Student: The target is a bacterial GIY-YIG nuclease family protein: MWYVYILECADHTFYTGITTNLDERLREHNEGNGARYTRGRRPLRLVYSEDARDRSEAQSHEYRIKQLSRKEKSRLIAGGS

The starting antibody Fv, numbered sequentially along each chain, is: VH: EVQLQQSGVELVRAGSSVKMSCKASGYTFTDYTMNWVKQRPGQGLEWIGYNDPFTGETTYNEKFKGKTTLTVDKSSNTAYMQLRSLTSEDSAVYFCARSRQRFSPRNLDYWGQGTTLTVSS VL: DIQMTQIPSSLSASLGDRVSISCRASQDVEEWLNWYQQKPDGTIKLLIYFADSLASGVPSRFSGSGSGTDYSLTISNLEQEDIATYFCQQDYGTPMTFGGGTKLEIK

Co-folded model of the target and the binder:
């Protein structure tokens, strides 16, 4: 099972990624082993996730979410999956 | 259909403890956080905290730390709230409410009917 | 904590009226603002989330608006079933907090 997720950074910006293990990936980000963008913006909070059947579907959804404005991402987060 | 069924009215003496329940149905219990809200007459609504039913982990409003314990039983799709060292200030209606997403509180889209707690001296 | 102030605390209106309820946050909540309805029997439901998004099954005569610190709930064409207490709530910060409520009565 793949997941597409959004993290809220300490500066209130959003980070979108994909993983097979949400809890482990969040831990990696908060330990500074996630991504360059998030390393300087800790602590991170998971605020959104959605399921994907495989990596290809997850990557497609990740790309779509990354194109959203901040307000559109916030609305997606507020409405849930 | 989503339903949150709470346990019945509680009348208890000051100094004791009480444990109330919230049984969920109509959705995947482990996909949503379970939140608890206190309503005292004239004081409106106060958020107590939530439990992540997938991990069993809990986040508390600082005001309610030490007063409350939130737990879940995944096998019965039931959330529990225990209040300890009861005083008259604890007399209120207590709601369980589901929020979107497992990891953080969001808008509370479905609510239980409330459990009325009356604490007598 | 983020304080939420609702005005008015109570309100009396006629069937068919349009009414608005104000909610002010002590800081910018970036539209992370929800509205709930509590019926006289005590039951609570979500009306509006993220300032202006209508929750599932809620009639379109309910609408939300606002930004920053100032938000409002508008009920158009009041119906008898709209007798309730209305609460705003922010989920921008932790803890989430509620306004004091507005009791709506039909005269």
């Amino acid at each position: 099972m793949w997941y597409v997720y959004i993290l809220e950074c300490a500066d209130h910006t959003f980070y979108t990624g994909i993983t097979t293990n949400l809890d482990e990936r969040l831990r990696e980000h908060n330990e500074g082993n996630g991504a360059r963008y998030t390393r300087g913006r800790r602590p991170l909070r998971l605020v959104y996730s959605e399921d994907a059947r495989d990596r290809s579907e997850a990557q497609s959804h990740e790309y779509r979410i990354k194109q959203l404005s901040r307000k559109e991402k916030s609305r997606l987060i507020a409405g849930g999956s | 259909e989503v339903q949150l069924q709470q346990s019945g009215v509680e009348l208890v003496r000051a100094g004791s403890s009480v444990k109330m329940s919230c049984k969920a149905s109509g959705y995947t219990f482990t996909d949503y956080t379970m939140n608890w809200v206190k309503q005292r007459p004239g004081q409106g609504l106060e958020w107590i905290g939530y439990n992540d039913p997938f991990t069993g982990e809990t986040t508390y409003n600082e005001k309610f730390k030490g007063k409350t314990t939130l737990t879940v039983d995944k096998s019965s799709n039931t959330a529990y709230m225990q209040l300890r060292s009861l005083t008259s200030e604890d007399s209120a209606v207590y709601f369980c409410a589901r929020s979107r997403q497992r990891f953080s509180p969001r808008n509370l889209d479905y609510w239980g009917q409330g459990t009325t707690l009356t604490v007598s001296s | 904590d983020i304080q939420m102030t609702q005005i008015p605390s109570s309100l009396s209106a006629s069937l068919g009226d349009r009414v608005s309820i104000s909610c002010r946050a002590s800081q910018d909540v970036e539209e992370w603002l929800n509205w709930y309805q509590q019926k006289p029997d005590g039951t609570i439901k979500l009306l509006i989330y993220f300032a202006d998004s209508l929750a599932s099954g809620v009639p379109s005569r309910f609408s939300g608006s606002g930004s920053g610190t100032d938000y409002s709930l508008t009920i158009s064409n009041l119906e008898q079933e709209d007798i309730a207490t209305y609460f705003c709530q922010q989920d921008y910060g932790t803890p989430m907090t509620f306004g004091g409520g507005t009791k709506l009565e039909i005269k």

Tutor: All structures and binding effects here are computed, based on how a prediction model rates the interface, rather than measured.

Student: What happens with HC R106F and LC D52A?

Tutor: Predicted binding is weaker. In CDR-H3, HC R106 sits near the like-charged target R45, and phenylalanine instead rests against target R45, V47 and I77. However, alanine removes the CDR-L2 salt bridge to target R75, and LC S53 loses its hydrogen bond there too. Those losses may outweigh the new packing, so the starting design remains the template.

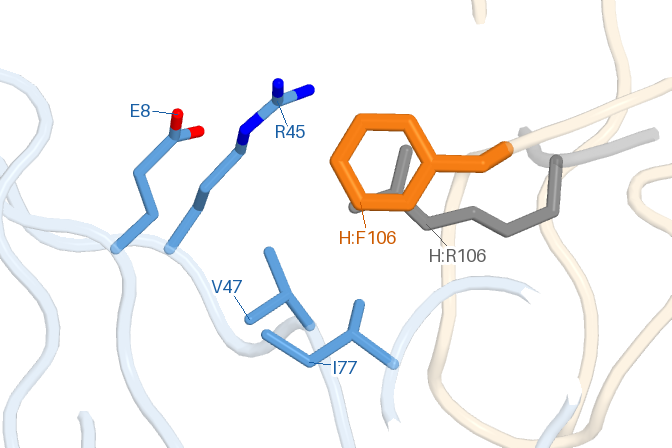
HC R106F is shown near target E8, R45, V47 and I77, with the old side chain gray, the new one orange and target residues blue. Each close-up shows one of several predicted models, with close polar atoms joined by dashes; the text goes by what most predictions agree on, which may be fewer bonds.

Student: How about HC F54Y and F103W with LC D52Y and Y92F?

Tutor: Computed binding goes down sharply. HC W103 adds target D23 to the L22 and L46 contacts, LC F92 settles against target H12, and HC Y54 still only grazes D23. But LC Y52 cannot form the R75 salt bridge, and HC R100 lets go of target G79. No single edit can be blamed.

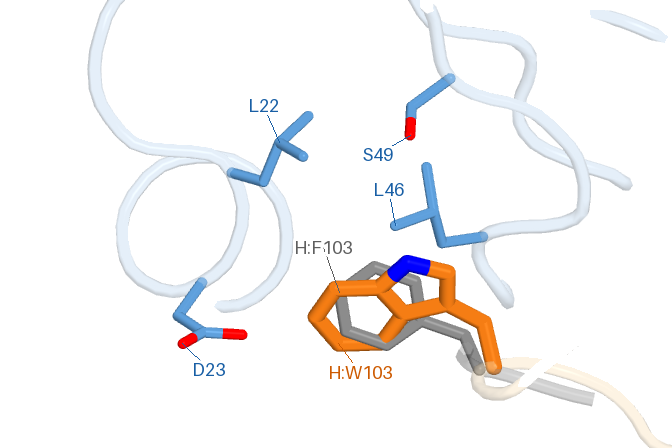
HC F103W appears with target L22, D23, L46 and S49.

Student: And HC F54L alone?

Tutor: It scores level with the template, which stays. This CDR-H2 phenylalanine only brushes target D23, so leucine has little contact to lose.

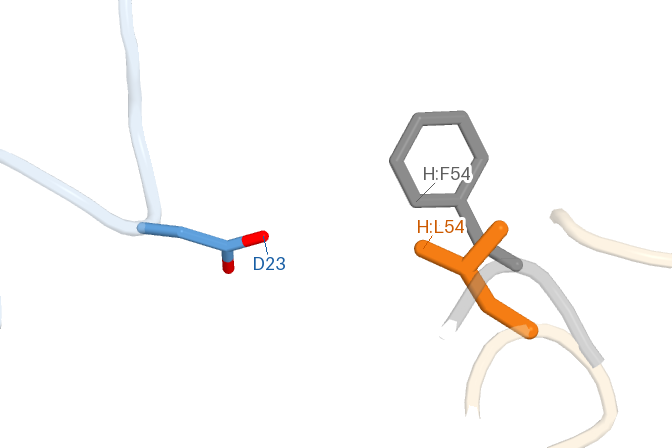
HC F54L is drawn beside target D23.

Student: What do HC R100K and LC F50L do?

Tutor: The modelled interaction gets weaker. Lysine loses arginine's hydrogen bond to the target G79 backbone and merely skims G80 and S81. In CDR-L2, leucine keeps the ring's contacts with target S74, R75 and A78 but misses K71. Either edit could be responsible.

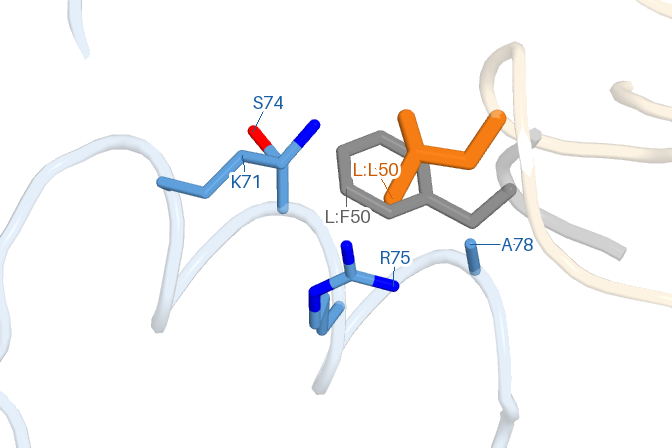
LC F50L is shown with target K71, S74, R75 and A78.

Student: What about LC Y49Q?

Tutor: This is a much poorer predicted binder. The framework tyrosine lies against target A78 and G79, and with glutamine the complex has no reliable placement. Such small residues expose a shallow surface that probably suits a flat ring.

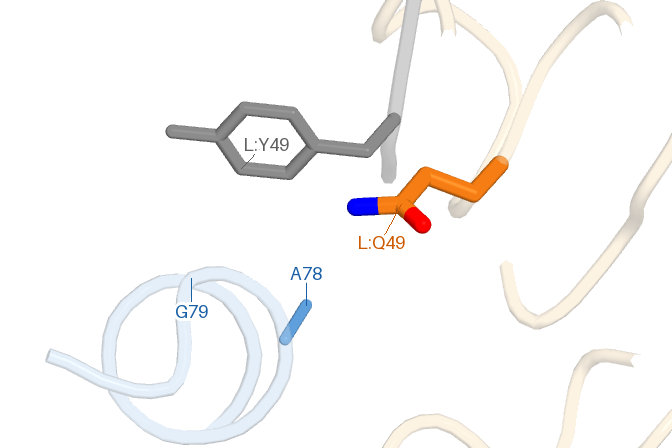
LC Y49Q appears beside target A78 and G79.

Student: How does HC Q101N fare?

Tutor: Predicted binding is stronger, and this becomes the template. Glutamine only brushes target V47, Y48 and G80, whereas asparagine hydrogen-bonds to the V47 backbone. HC F103 also gains contact with target S49. The shorter side chain seems to position its amide better.

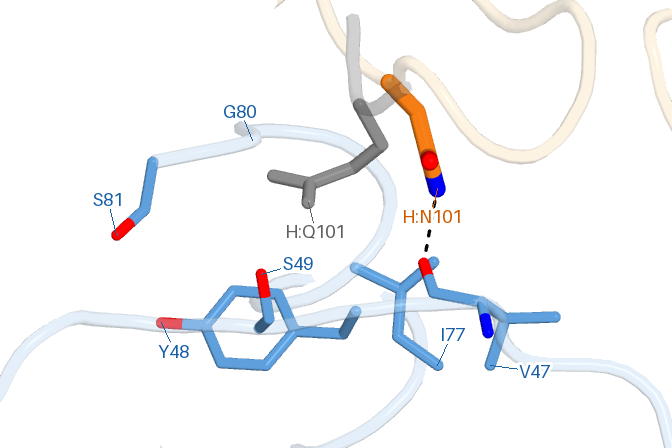
HC Q101N is drawn among target V47, Y48, S49, I77, G80 and S81.

Student: Suppose HC R100K is paired with LC F50A?

Tutor: That scores far below the template, with no dependable binding arrangement. HC R100 normally holds target G79 and G80, while LC F50 covers the helix from K71 to A78. Alanine offers much less surface than the earlier leucine, which may explain the larger drop, though the template has also changed.

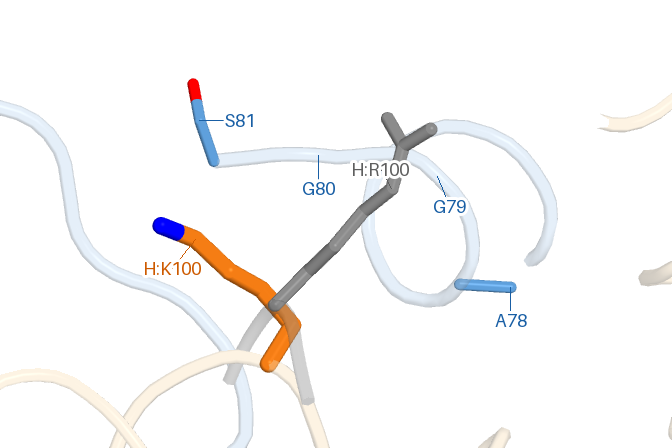
HC R100K is shown with target A78, G79, G80 and S81.

Student: And HC S104Q with LC Y49R?

Tutor: Computed binding falls a long way. Glutamine hydrogen-bonds to target R45, which serine now hardly reaches. Arginine keeps tyrosine's A78 and G79 contacts and adds a bond to the G79 backbone, while HC R100 loses target G80. These contacts explain little, although losing the ring is a suspect.

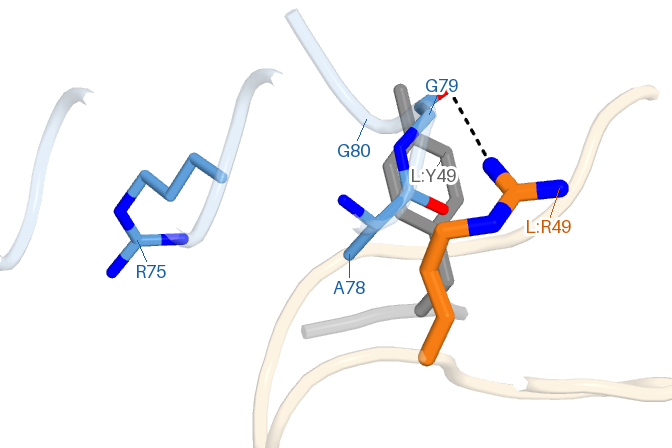
LC Y49R appears with target R75, A78, G79 and G80.

Student: What does LC F50I do by itself?

Tutor: The modelled interaction weakens. Isoleucine keeps target S74, R75 and A78 but loses K71, and contacts with G79 and G80 slip. New salt bridges, HC R106 to target E8 and LC D52 to K71, do not compensate. A broad ring apparently fits this helix better than a branched chain.

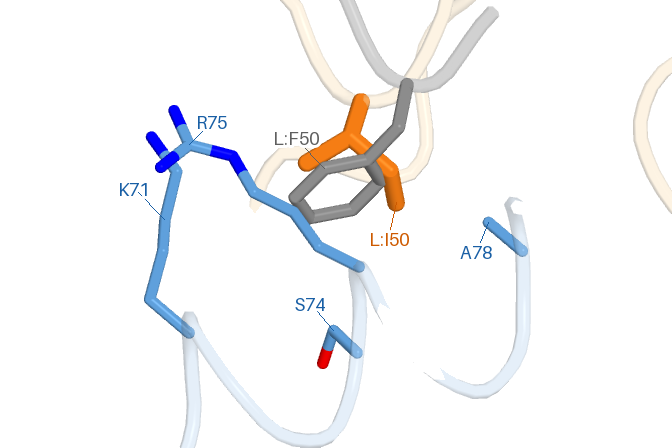
LC F50I is drawn against target K71, S74, R75 and A78.

Student: What about HC T55S, S104D and D109A with LC G93D?

Tutor: Together they make a better predicted binder and the new template. HC D104 leans on target V47, and LC D93 in CDR-L3 contacts and hydrogen-bonds to target H12, where glycine offered nothing. HC S55 grazes target L26, and HC position 109 stays out of contact. HC R100 and N101 gain bonds to the target A78 backbone, though the latter gives up V47. The credit belongs to the set.

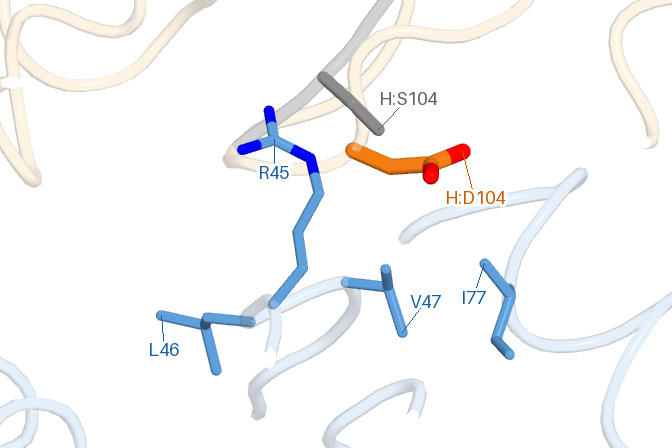
HC S104D is shown near target R45, L46, V47 and I77.

Student: How do HC D52N and S99A compare?

Tutor: Computed binding goes up, so both join the template. Neither position, in CDR-H2 and CDR-H3 respectively, holds a steady target contact before or after. An effect on loop shape is possible, but the contacts give no answer.

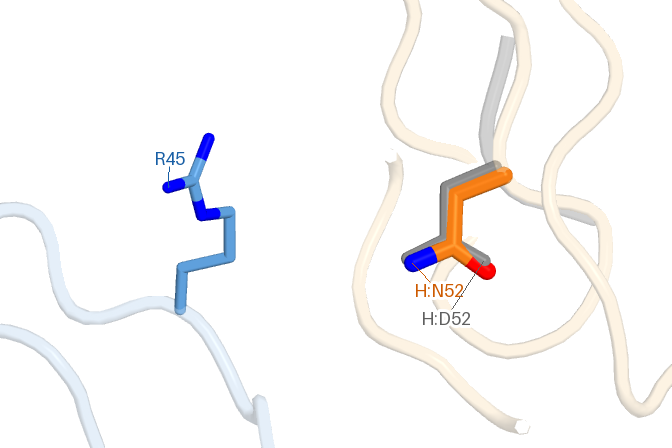
HC D52N appears with target R45.

Student: And LC E31D?

Tutor: Predicted binding is essentially unchanged, and the template keeps glutamate. That CDR-L1 residue bridges target K71 and R75, while the shorter aspartate reaches only K71. The R75 link seems dispensable, perhaps because LC D52 also pairs with it.

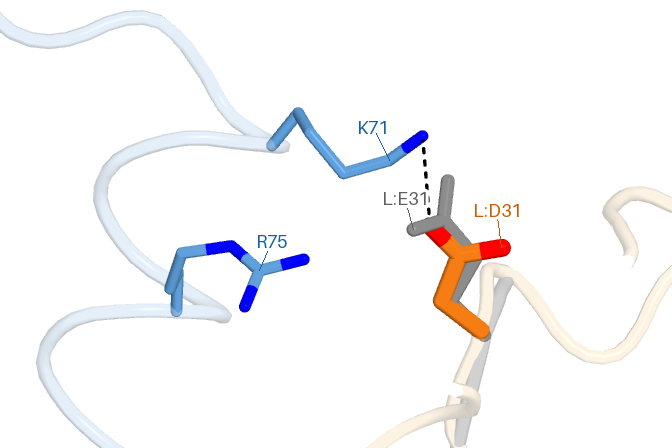
LC E31D is drawn with target K71 and R75.

Student: What happens with LC Y49D?

Tutor: It scores well below the template, by a wide margin, and the complex cannot be placed reliably. Tyrosine's contact with target A78 is nonpolar, and a short, charged side chain is probably a poor substitute.

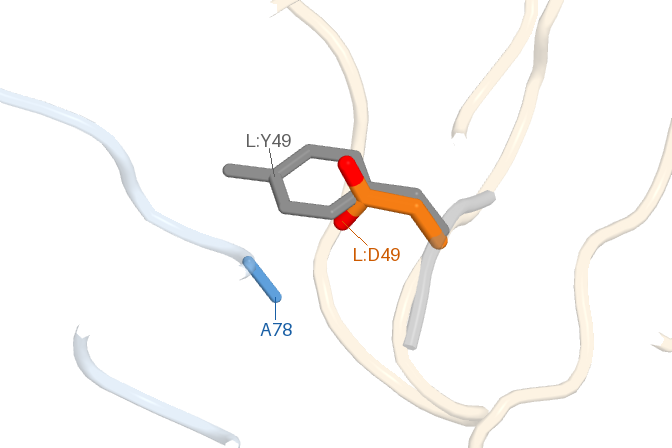
LC Y49D is overlaid on the earlier design's pose beside target A78.

Student: How about HC F103I, D104I and N107L with LC E31Q?

Tutor: The modelled interaction gets much weaker. HC I103 keeps target L46 but loses L22 and S49, and LC Q31 trades its salt bridges for a hydrogen bond to K71. HC I104 adds target I77, and HC L107 sits more firmly against A78. The extra nonpolar contact seemingly cannot replace the lost ring and charge.

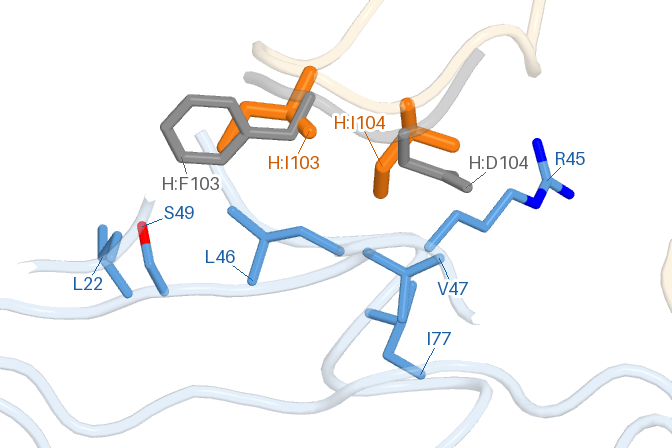
HC D104I and F103I are shown with target L22, R45, L46, V47, S49 and I77.

Student: What do HC T58I and LC M96F do?

Tutor: Predicted binding is stronger, making this the template. Neither position, in CDR-H2 and CDR-L3 respectively, steadily touches the target with either side chain. They may support the loops from within, but that is conjecture.

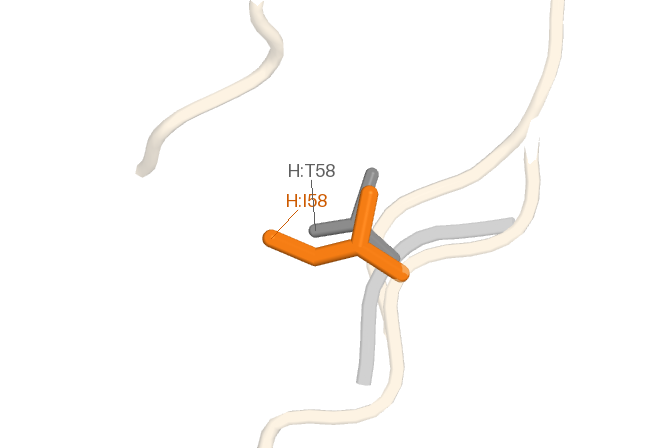
HC T58I is shown with no target residue close enough to draw.

Student: And HC F54Y with LC F50G, D52S and Y92M?

Tutor: Computed binding drops steeply, leaving no trustworthy pose. In the template, HC F54 now lies against target L22, D23 and L46, LC F50 and D52 grip the R75 helix, and LC Y92 meets H12. Losing the LC F50 ring fits the earlier results, but these edits cannot be separated.

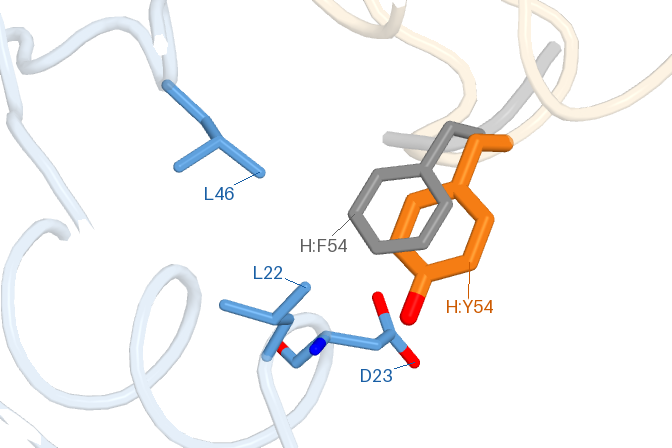
HC F54Y is overlaid on the earlier design's pose near target L22, D23 and L46.

Student: What about LC Y92L?

Tutor: It scores about even with the template, so tyrosine stays. Leucine gives up target H12 and only skims E8, while LC E31 gains packing with K71. This ring appears optional.

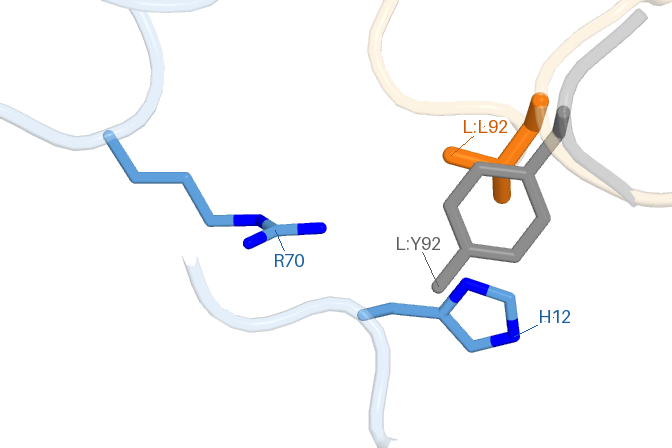
LC Y92L appears with target H12 and R70.

Student: Which design is best overall?

Tutor: It carries HC D52N, T55S, T58I, S99A, Q101N, S104D and D109A with LC G93D and M96F. It is a far better predicted binder than the start, with a confidently modelled interface: VH: EVQLQQSGVELVRAGSSVKMSCKASGYTFTDYTMNWVKQRPGQGLEWIGYNNPFSGEITYNEKFKGKTTLTVDKSSNTAYMQLRSLTSEDSAVYFCARARNRFDPRNLAYWGQGTTLTVSS VL: DIQMTQIPSSLSASLGDRVSISCRASQDVEEWLNWYQQKPDGTIKLLIYFADSLASGVPSRFSGSGSGTDYSLTISNLEQEDIATYFCQQDYDTPFTFGGGTKLEIK

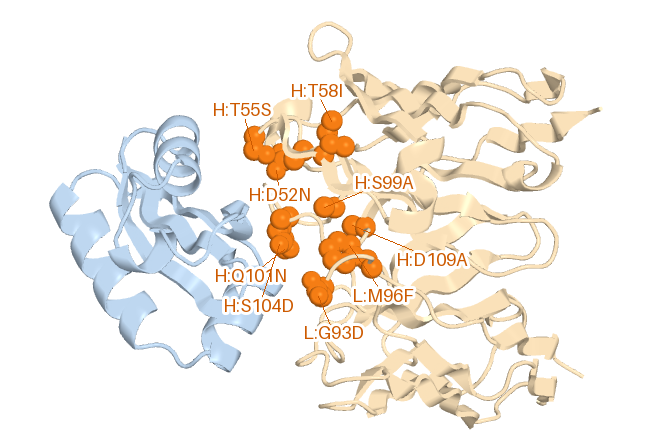
The whole final complex shows the target in pale blue, the binder in pale orange and the changed side chains as orange spheres.

Student: What does this target want from a binder?

Tutor: The predictions favor aromatic rings against the helix around target S74 to A78. LC Y49 and F50 have the clearest support, since single replacements lower computed binding, and LC W32 lies alongside, untested. Acidic LC E30, E31 and D52 complement target R70, K71 and R75, with aspartate also tolerated at LC 31.

HC R100 and N101 supply hydrogen bonds to the target backbone from I77 to G79, with asparagine preferred over glutamine at HC 101. HC F54 and F103 cover the nonpolar target L22 and L46. HC D104 meets target V47, HC R106 pairs with E8, and LC D93 meets H12, though none is tested alone.

Avoid stripping the rings from LC Y49 and F50. Be wary of replacing LC D52, HC R100 or HC F103, although that evidence comes only from combined edits, and do not assume that added contacts mean stronger predicted binding.